The target, a DUF2787 domain-containing protein from Vibrio: MLTLKQNLPITVPNELIEFISEHVQRDGISIIGFNDTNYHPSTGGFRPVEVMVEKLGNYVALHYYTEFAYEGQSSDAQLCKSNDFDLSLNTYYSEFMGIMPLNDEVSETFEMFVKNTISYANLGMYDELKVDFLGGHLLLHKDIVEV

The starting design, a 77-residue minibinder: MTEEQKKILLSIQTILQQITNLVIEYIKNVDPETAKAIIKAVDKFIDDAMKALYRAFNPDDDDDDDYRRRYFTKFRD

Modelled complex:
């Protein structure tokens, strides 16, 4: 079980840390993609999610959690950020509310989005789960507290 | 949109996501195809509700789609 090593203004559900522990094996930065390959502008489906994580040994740091949705007409539709929790910059973007600070007022919202994403993955609603390894380190060399 | 309207909409979105979470707990023993259909219907209801509330708070704002595509596209700038 990986240990979250960040000082965040929101609560990270254990379900996400458990999921990362099961799917991310390499030290460095990875992006976990949750995809429903049947998600389409005309038919709907489950919107894609990306979670960017950084691993160093038994430690993990989260960079972002982003949900996307199609915008525009069928042939001109493009995936756009719908809900973006930027845990590096402490900002939240919603397609309905715009940009606002990531703080404890947003914590329950983040928790529910994350828990529902993990539940959808466990129920098989996403038919494609990808872990793209990028390498490198950005946060853990700065955010790990040596005791 | 005013800061008070944003807080109201944030609270509503949180409640709607909580409803999804609760529905998932009650459908754990339902066959997978029925479970998927229920969750998909709940998700569509949430999206429709949020869009309707956004339009109620912003009755003259029809160009938000172009802004989002310009600045928030997953694969484009």

The site ran along a target helix from E105 to L123 and spread onto neighboring loops carrying F46, F96 and M97, and onto strands around K81. The binder laid its first helix along the target helix and its second across F46 and F96, while its third helix and tail reached the strands. All structures and outcomes here were computed by a predictive model, and none was tested at the bench.

The first mutant combined M1->L and L10->G. Binder M1 had only grazed target F96, whereas L10 sat against M97, V106 and T109. The pair was predicted to destabilize the complex. L1 still grazed F96, but G10 hardly reached M97, and binder K7 lost its salt bridge to target E105. Glycine probably left a hydrophobic patch uncovered and loosened the helix. The starting design remained the current lead.

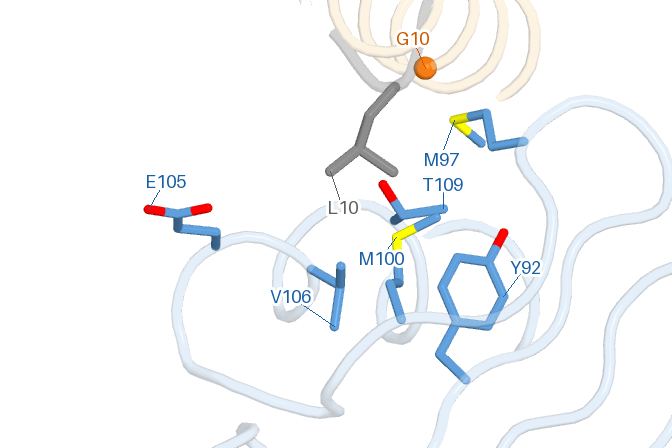
L10->G near target M97, V106 and T109, with the old side chain gray, the new residue orange and target residues blue. Each close-up shows one of several predicted models, with close polar atoms joined by dashes; the text follows the consensus of the predictions, so the two can differ.

Next came N21->H and K36->R. In the first helix, N21 had hydrogen-bonded to target N116; in the second, K36 lay against target F46 and M125. This mutant was predicted to stabilize the complex and became the current lead. H21 kept the hydrogen bond and added contact with M112. R36 kept its packing and added a salt bridge to target D36 and a hydrogen bond to the M125 backbone, as suits a broad guanidinium group. Either mutation could have supplied the gain.

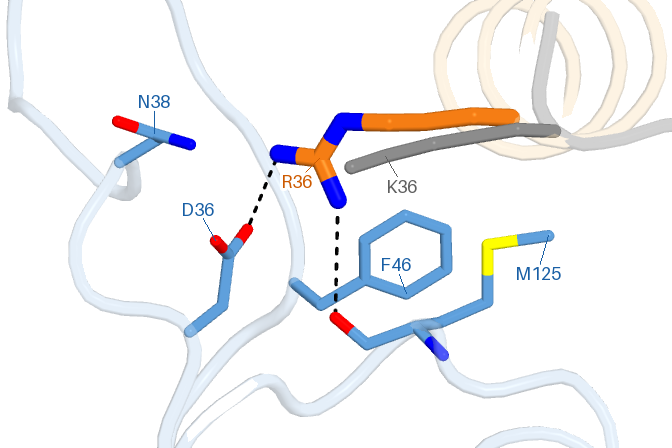
K36->R among target D36, N38, F46 and M125.

R68->E and F72->A altered the far end of the binder. R68 had formed salt bridges with target E71 and E95 and hydrogen bonds with Y93 and the K81 backbone. F72, in the tail, paired backbones with K81 and leaned on K81 and Y93. Predicted stability was essentially unchanged, and neither mutation was kept. E68 merely brushed Y93 and A72 retained only packing against K81, suggesting that the lost network had contributed little.

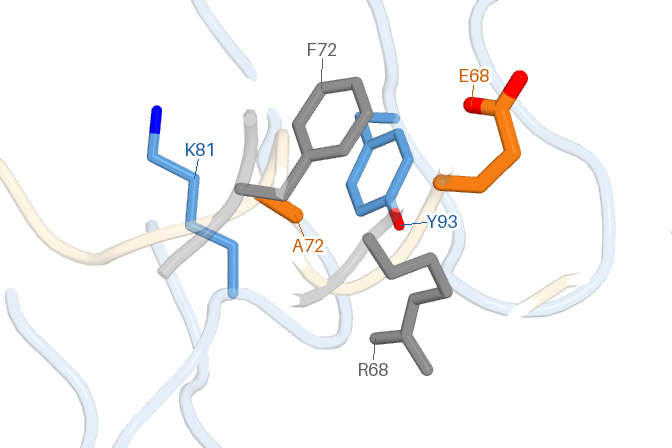
R68->E and F72->A near target K81 and Y93, with the old binder superposed on the new pose.

L10->M and F72->I replaced the leucine resting on target M97 and T109 and the phenylalanine beside K81. Together they were predicted to destabilize the complex. M10 reached target Y92, M97, M100 and V106, while I72 made no lasting contact. Since alanine at 72 had been tolerated, suspicion fell on the methionine, despite its wider reach.

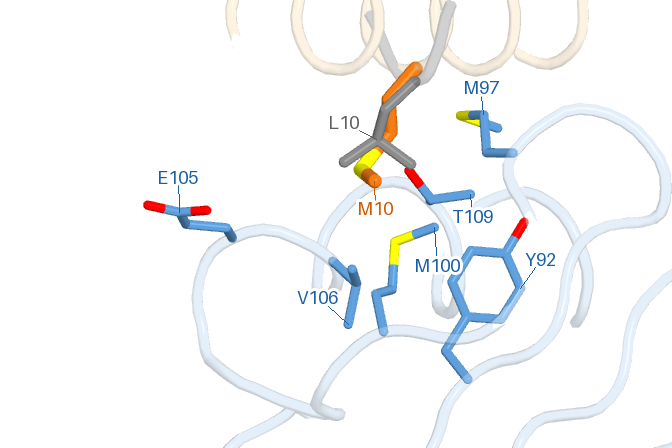
L10->M among target Y92, M97, M100 and V106.

L10->M was then paired with R69->H, in the third helix, where the arginine had touched target E71, D76 and C80 and hydrogen-bonded to the D76 backbone. Again the prediction was a less stable complex. M10 contacted Y92, M97, M100 and T109, and H69 hydrogen-bonded to target Q78 instead. The shared methionine was the simplest explanation for both losses, perhaps because it is more flexible than leucine, though it was never tested alone.

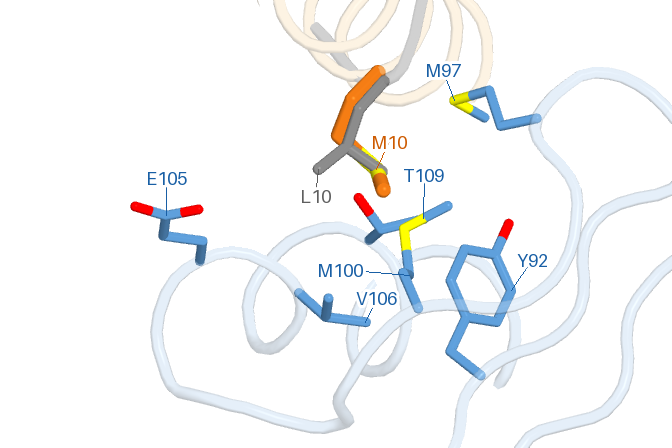
L10->M with target Y92, M97, M100 and T109.

K51->Y and F72->L changed a second-helix lysine lying against target F96 and, once more, the tail residue beside K81 and Y93. The mutant was predicted to be about as stable as the current lead, which stayed. The binder shifted on the target, with Y51 still against F96 and L72 just skimming Y93. An aromatic partner for F96 brought no evident benefit here.

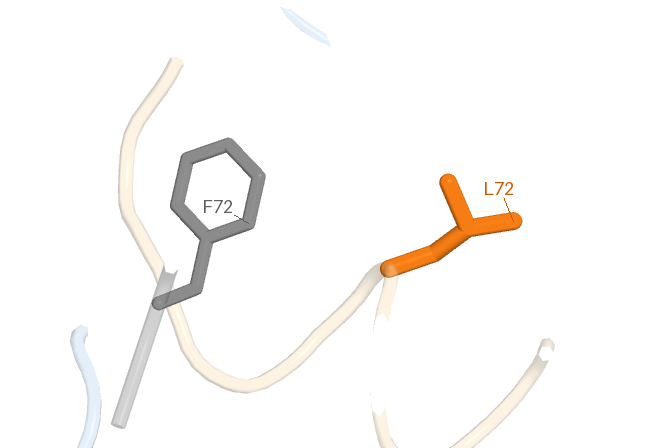
F72->L, with the old binder superposed on the new pose and no target residue near enough to show.

K6->M and Q17->N both fell in the first helix. K6 had been at the fringe of target M97 and I99, while Q17 lay against F113 and hydrogen-bonded to N116 through both side chain and backbone. The combination was predicted to destabilize the complex. M6 stayed peripheral, N17 kept only the backbone bond, and binder T20 lost contact with target Y120. Asparagine was probably too short to do the glutamine's job.

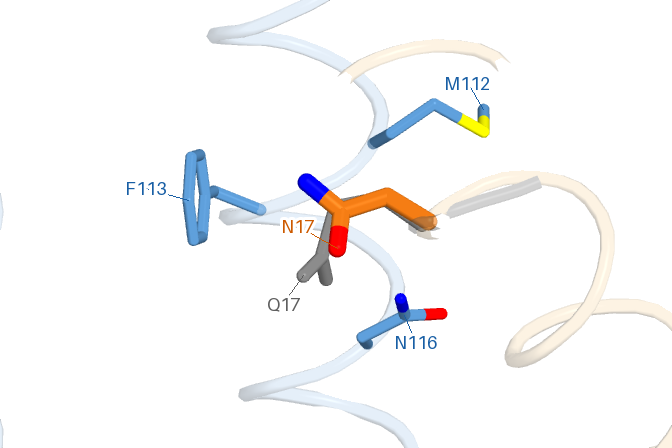
Q17->N beside target M112, F113 and N116.

Q17->T and F72->E replaced that same glutamine, along with the phenylalanine at target K81 and Y93. A loss of stability was predicted. T17 touched target M112 but gave up F113 and the side-chain bond to N116, and E72 found no steady partner. Both shorter residues at 17 had lost the same interactions, which suggested that reach mattered, although E72 may have contributed.

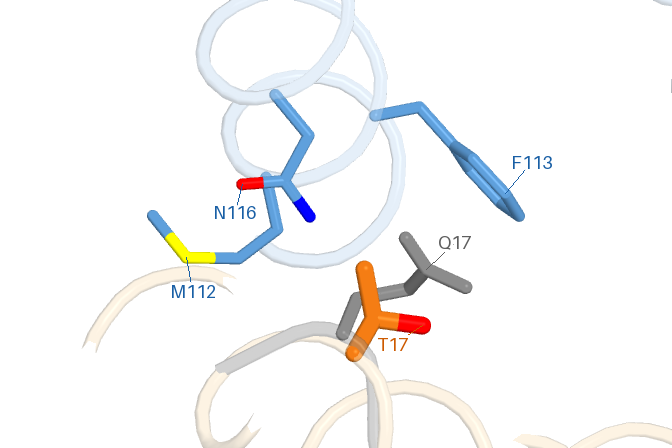
Q17->T beside target M112, F113 and N116.

L9->Y and K28->W introduced aromatics where binder L9 had rested on target M97 and K28, in a loop, had grazed L123. They were predicted to destabilize the complex severely. Y9 touched both F96 and M97, and W28 made no persistent contact. The contacts did not explain so large a drop.

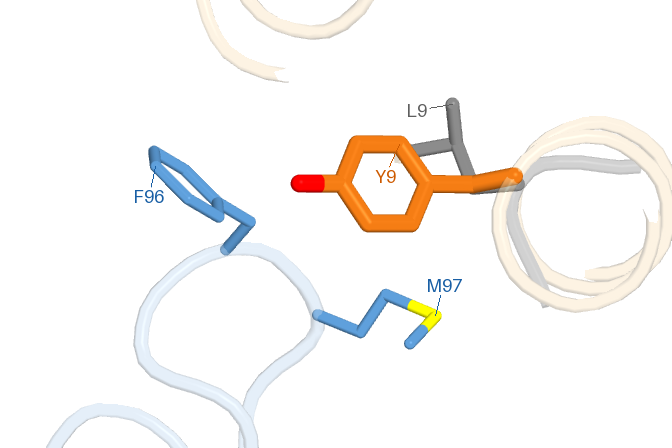
L9->Y next to target F96 and M97.

In the M50->I and K74->W mutant, the original methionine had lain against target F96. The tail lysine had formed a salt bridge with target E50, touched F68 and L79, and paired backbones with L79. Here too a large destabilization was predicted. I50 still met F96, but W74 lost its hold on the target. The bulky tryptophan may have been hard to accommodate, or the beta-branched isoleucine may have disturbed the second helix.

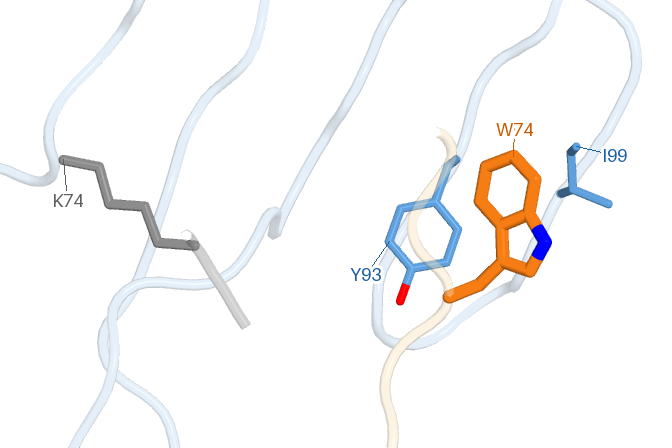
K74->W with target Y93 and I99, the old binder superposed on the new pose.

Q18->K and K44->Q followed. Binder Q18 had hydrogen-bonded to target E108 and touched M112, while K44, in the second helix, had no regular partner. The pair was predicted to stabilize the complex and was carried forward as the current lead. K18 formed a salt bridge with E108 while still lying along M112. Q44 stayed out of the interface, and binder K40 gained contact with target G44. The new charge pair was the likeliest cause, though an indirect effect of Q44 remained possible.

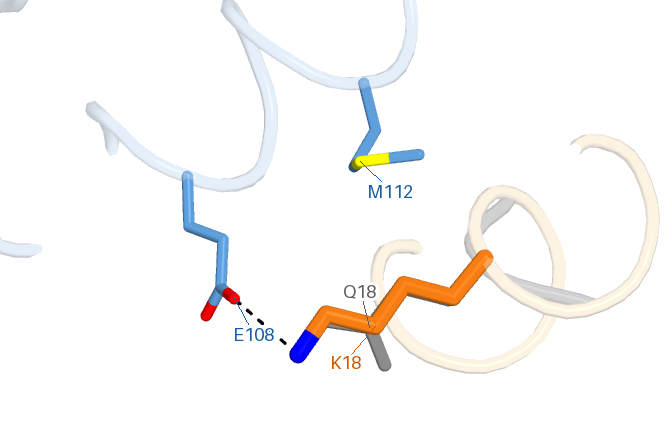
Q18->K beside target E108 and M112.

T20->V and F75->Y changed a first-helix threonine set against target N116 and Y120 and a tail residue with no stable contact. The predicted effect was negligible, so both were left behind. V20 kept the same neighbors and Y75 gained none, suggesting that the threonine hydroxyl was dispensable.

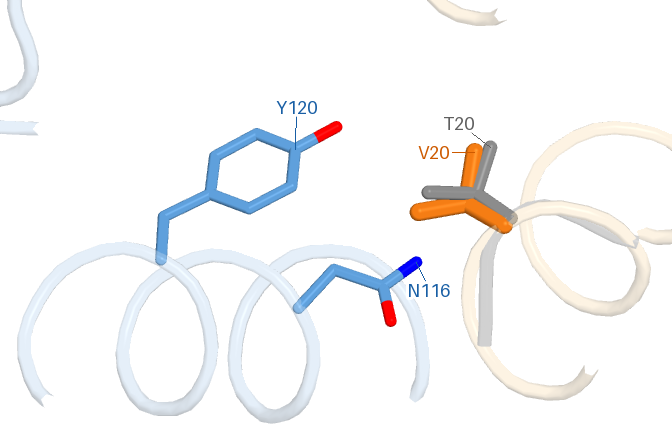
T20->V against target N116 and Y120.

L10->E and R68->Y replaced the leucine on target M97, V106 and T109 and the arginine bridging E71 and E95. This mutant was predicted to destabilize the complex greatly. The binder moved, E10 ended up near the like-charged target E108, Y68 disengaged, and binder K7, Q13 and T14 lost contacts along the target helix. Because R68 had been replaced before without penalty, the likelier culprit was a carboxylate placed at a hydrophobic patch bordered by acids.

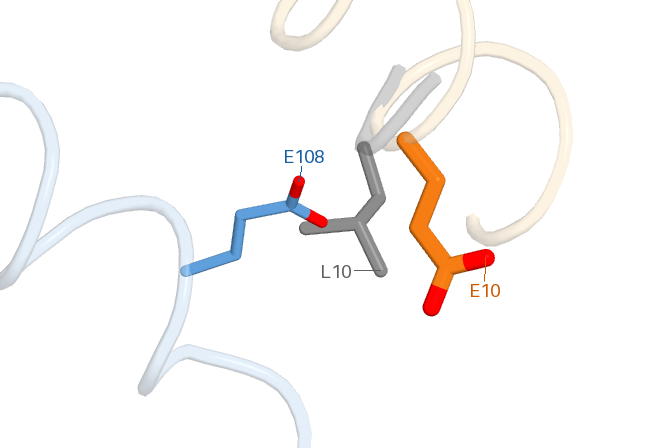
L10->E near target E108, with the old binder superposed on the new pose.

With K18->R and Y54->H, the residues at stake were the lysine paired with target E108 and a second-helix tyrosine against F96. The complex was predicted to be neither more nor less stable, and the current lead stood. R18 preserved the salt bridge and the M112 contact, so either positive side chain seemed to serve. H54 stayed on F96 and hydrogen-bonded to its backbone, to no apparent advantage.

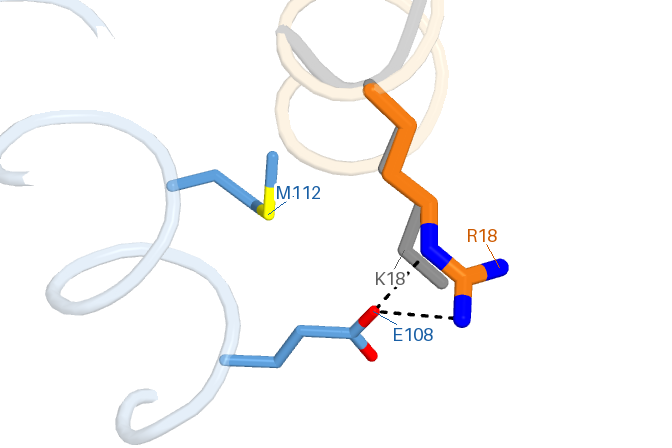
K18->R beside target E108 and M112.

K6->R and R76->K swapped basic residues at opposite ends of the binder, where K6 had skirted target M97 and I99 and R76 had touched Y64. Little change in stability was predicted, and neither was retained. R6 settled against target M97 and M100, while K76 lost contact. Both positions may have been too peripheral to matter, or the effects may have cancelled.

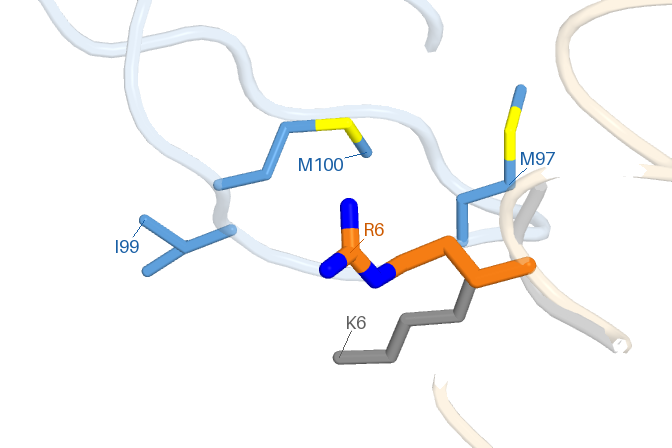
K6->R near target M97, I99 and M100.

L9->A and D43->L changed the leucine on target M97 and a second-helix aspartate that had only brushed G45 and Y120. The mutant was predicted to stabilize the complex and took over as the current lead. A9 still touched M97, now joined by binder M1, and L43 nestled against target F46 and Y120. Replacing a carboxylate with a hydrophobic side chain beside those rings plausibly drove the gain, although the smaller, helix-favoring alanine may also have helped.

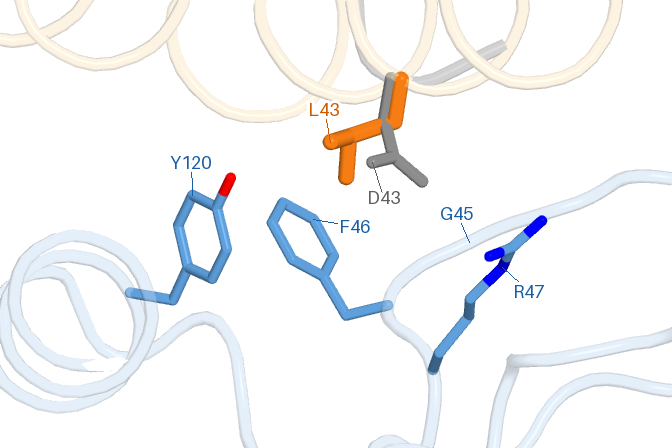
D43->L among target G45, F46, R47 and Y120.

F72->A and K74->Q replaced the tail residues that paired with the target backbone at K81 and L79, including the lysine bridging to E50. Stability was predicted to stay about level, and the current lead was kept. Both positions let go of the target, while binder F75 picked up target C80. Losing the K74 contacts was therefore unlikely, by itself, to explain the earlier drop with I50 and W74.

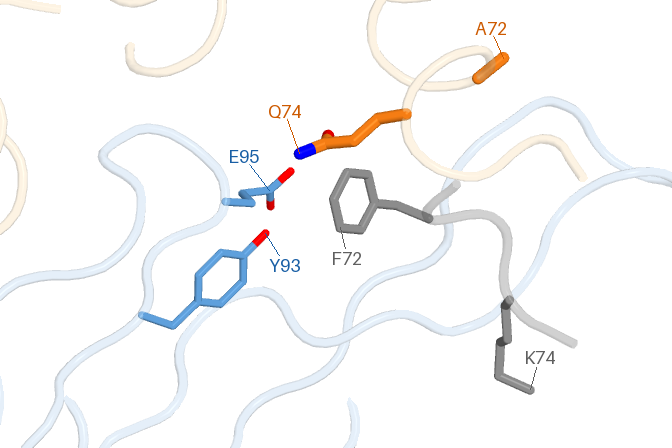
K74->Q and F72->A with target Y93 and E95, the old binder superposed on the new pose.

K6->Y and Q13->M altered the lysine at the margin of target M97 and I99 and a first-helix glutamine against F113. The prediction showed no appreciable difference, and the mutations were not adopted. Y6 lay on M97, M13 reached both F96 and F113, and binder R76 gained a salt bridge to target D132, while M1 left M97. The added contacts did not amount to a net gain.

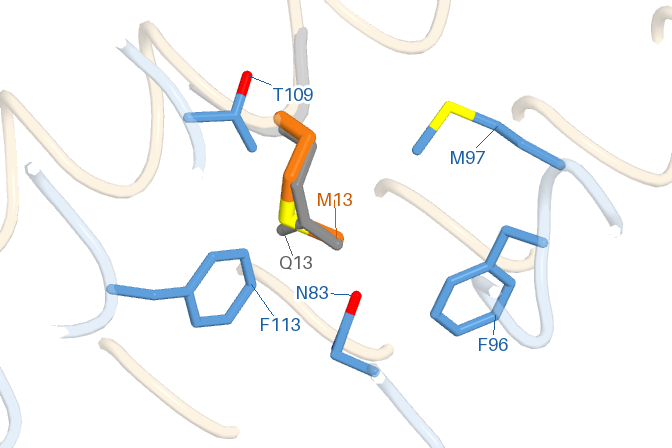
Q13->M among target F96, M97, T109 and F113.

The best design carried L9->A, Q18->K, N21->H, K36->R, D43->L and K44->Q. It was predicted to form a far more stable complex than the starting design, with a confidently modelled interface.

Its sequence: MTEEQKKIALSIQTILQKITHLVIEYIKNVDPETARAIIKAVLQFIDDAMKALYRAFNPDDDDDDDYRRRYFTKFRD

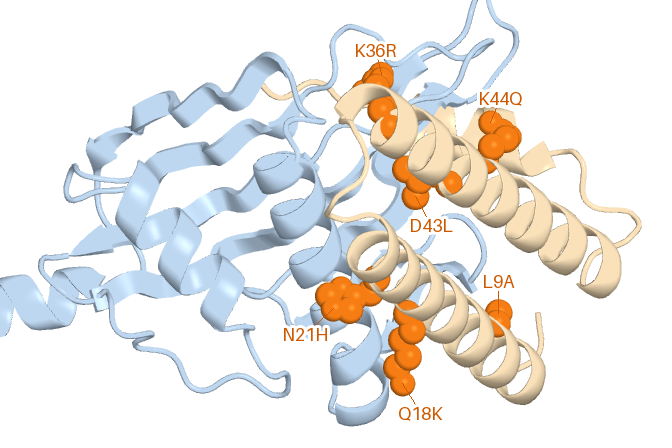
The final complex, with the target pale blue, the binder pale orange and the side chains that differ from the start as orange spheres.

For this target, the predictions favored an interface carried by the binder's first two helices, with the caveat that mutations always came in pairs. On the first helix, they favored leucine at 10 against target M97, V106 and T109, glutamine at 17 to span F113 and N116, lysine or arginine at 18 opposite E108, and histidine at 21 for M112 and N116. A small residue sufficed at 9. On the second, they favored arginine at 36 for target D36 and the M125 backbone, and a hydrophobic residue at 43 against F46 and Y120.

They disfavored glycine, methionine or glutamate at binder position 10 and shorter side chains at 17. The large aromatics tried at 9, 28 and 74 appeared only in strongly destabilized mutants. The contacts of binder R68, F72 and K74 looked substantial, yet each set could be given up with little predicted cost.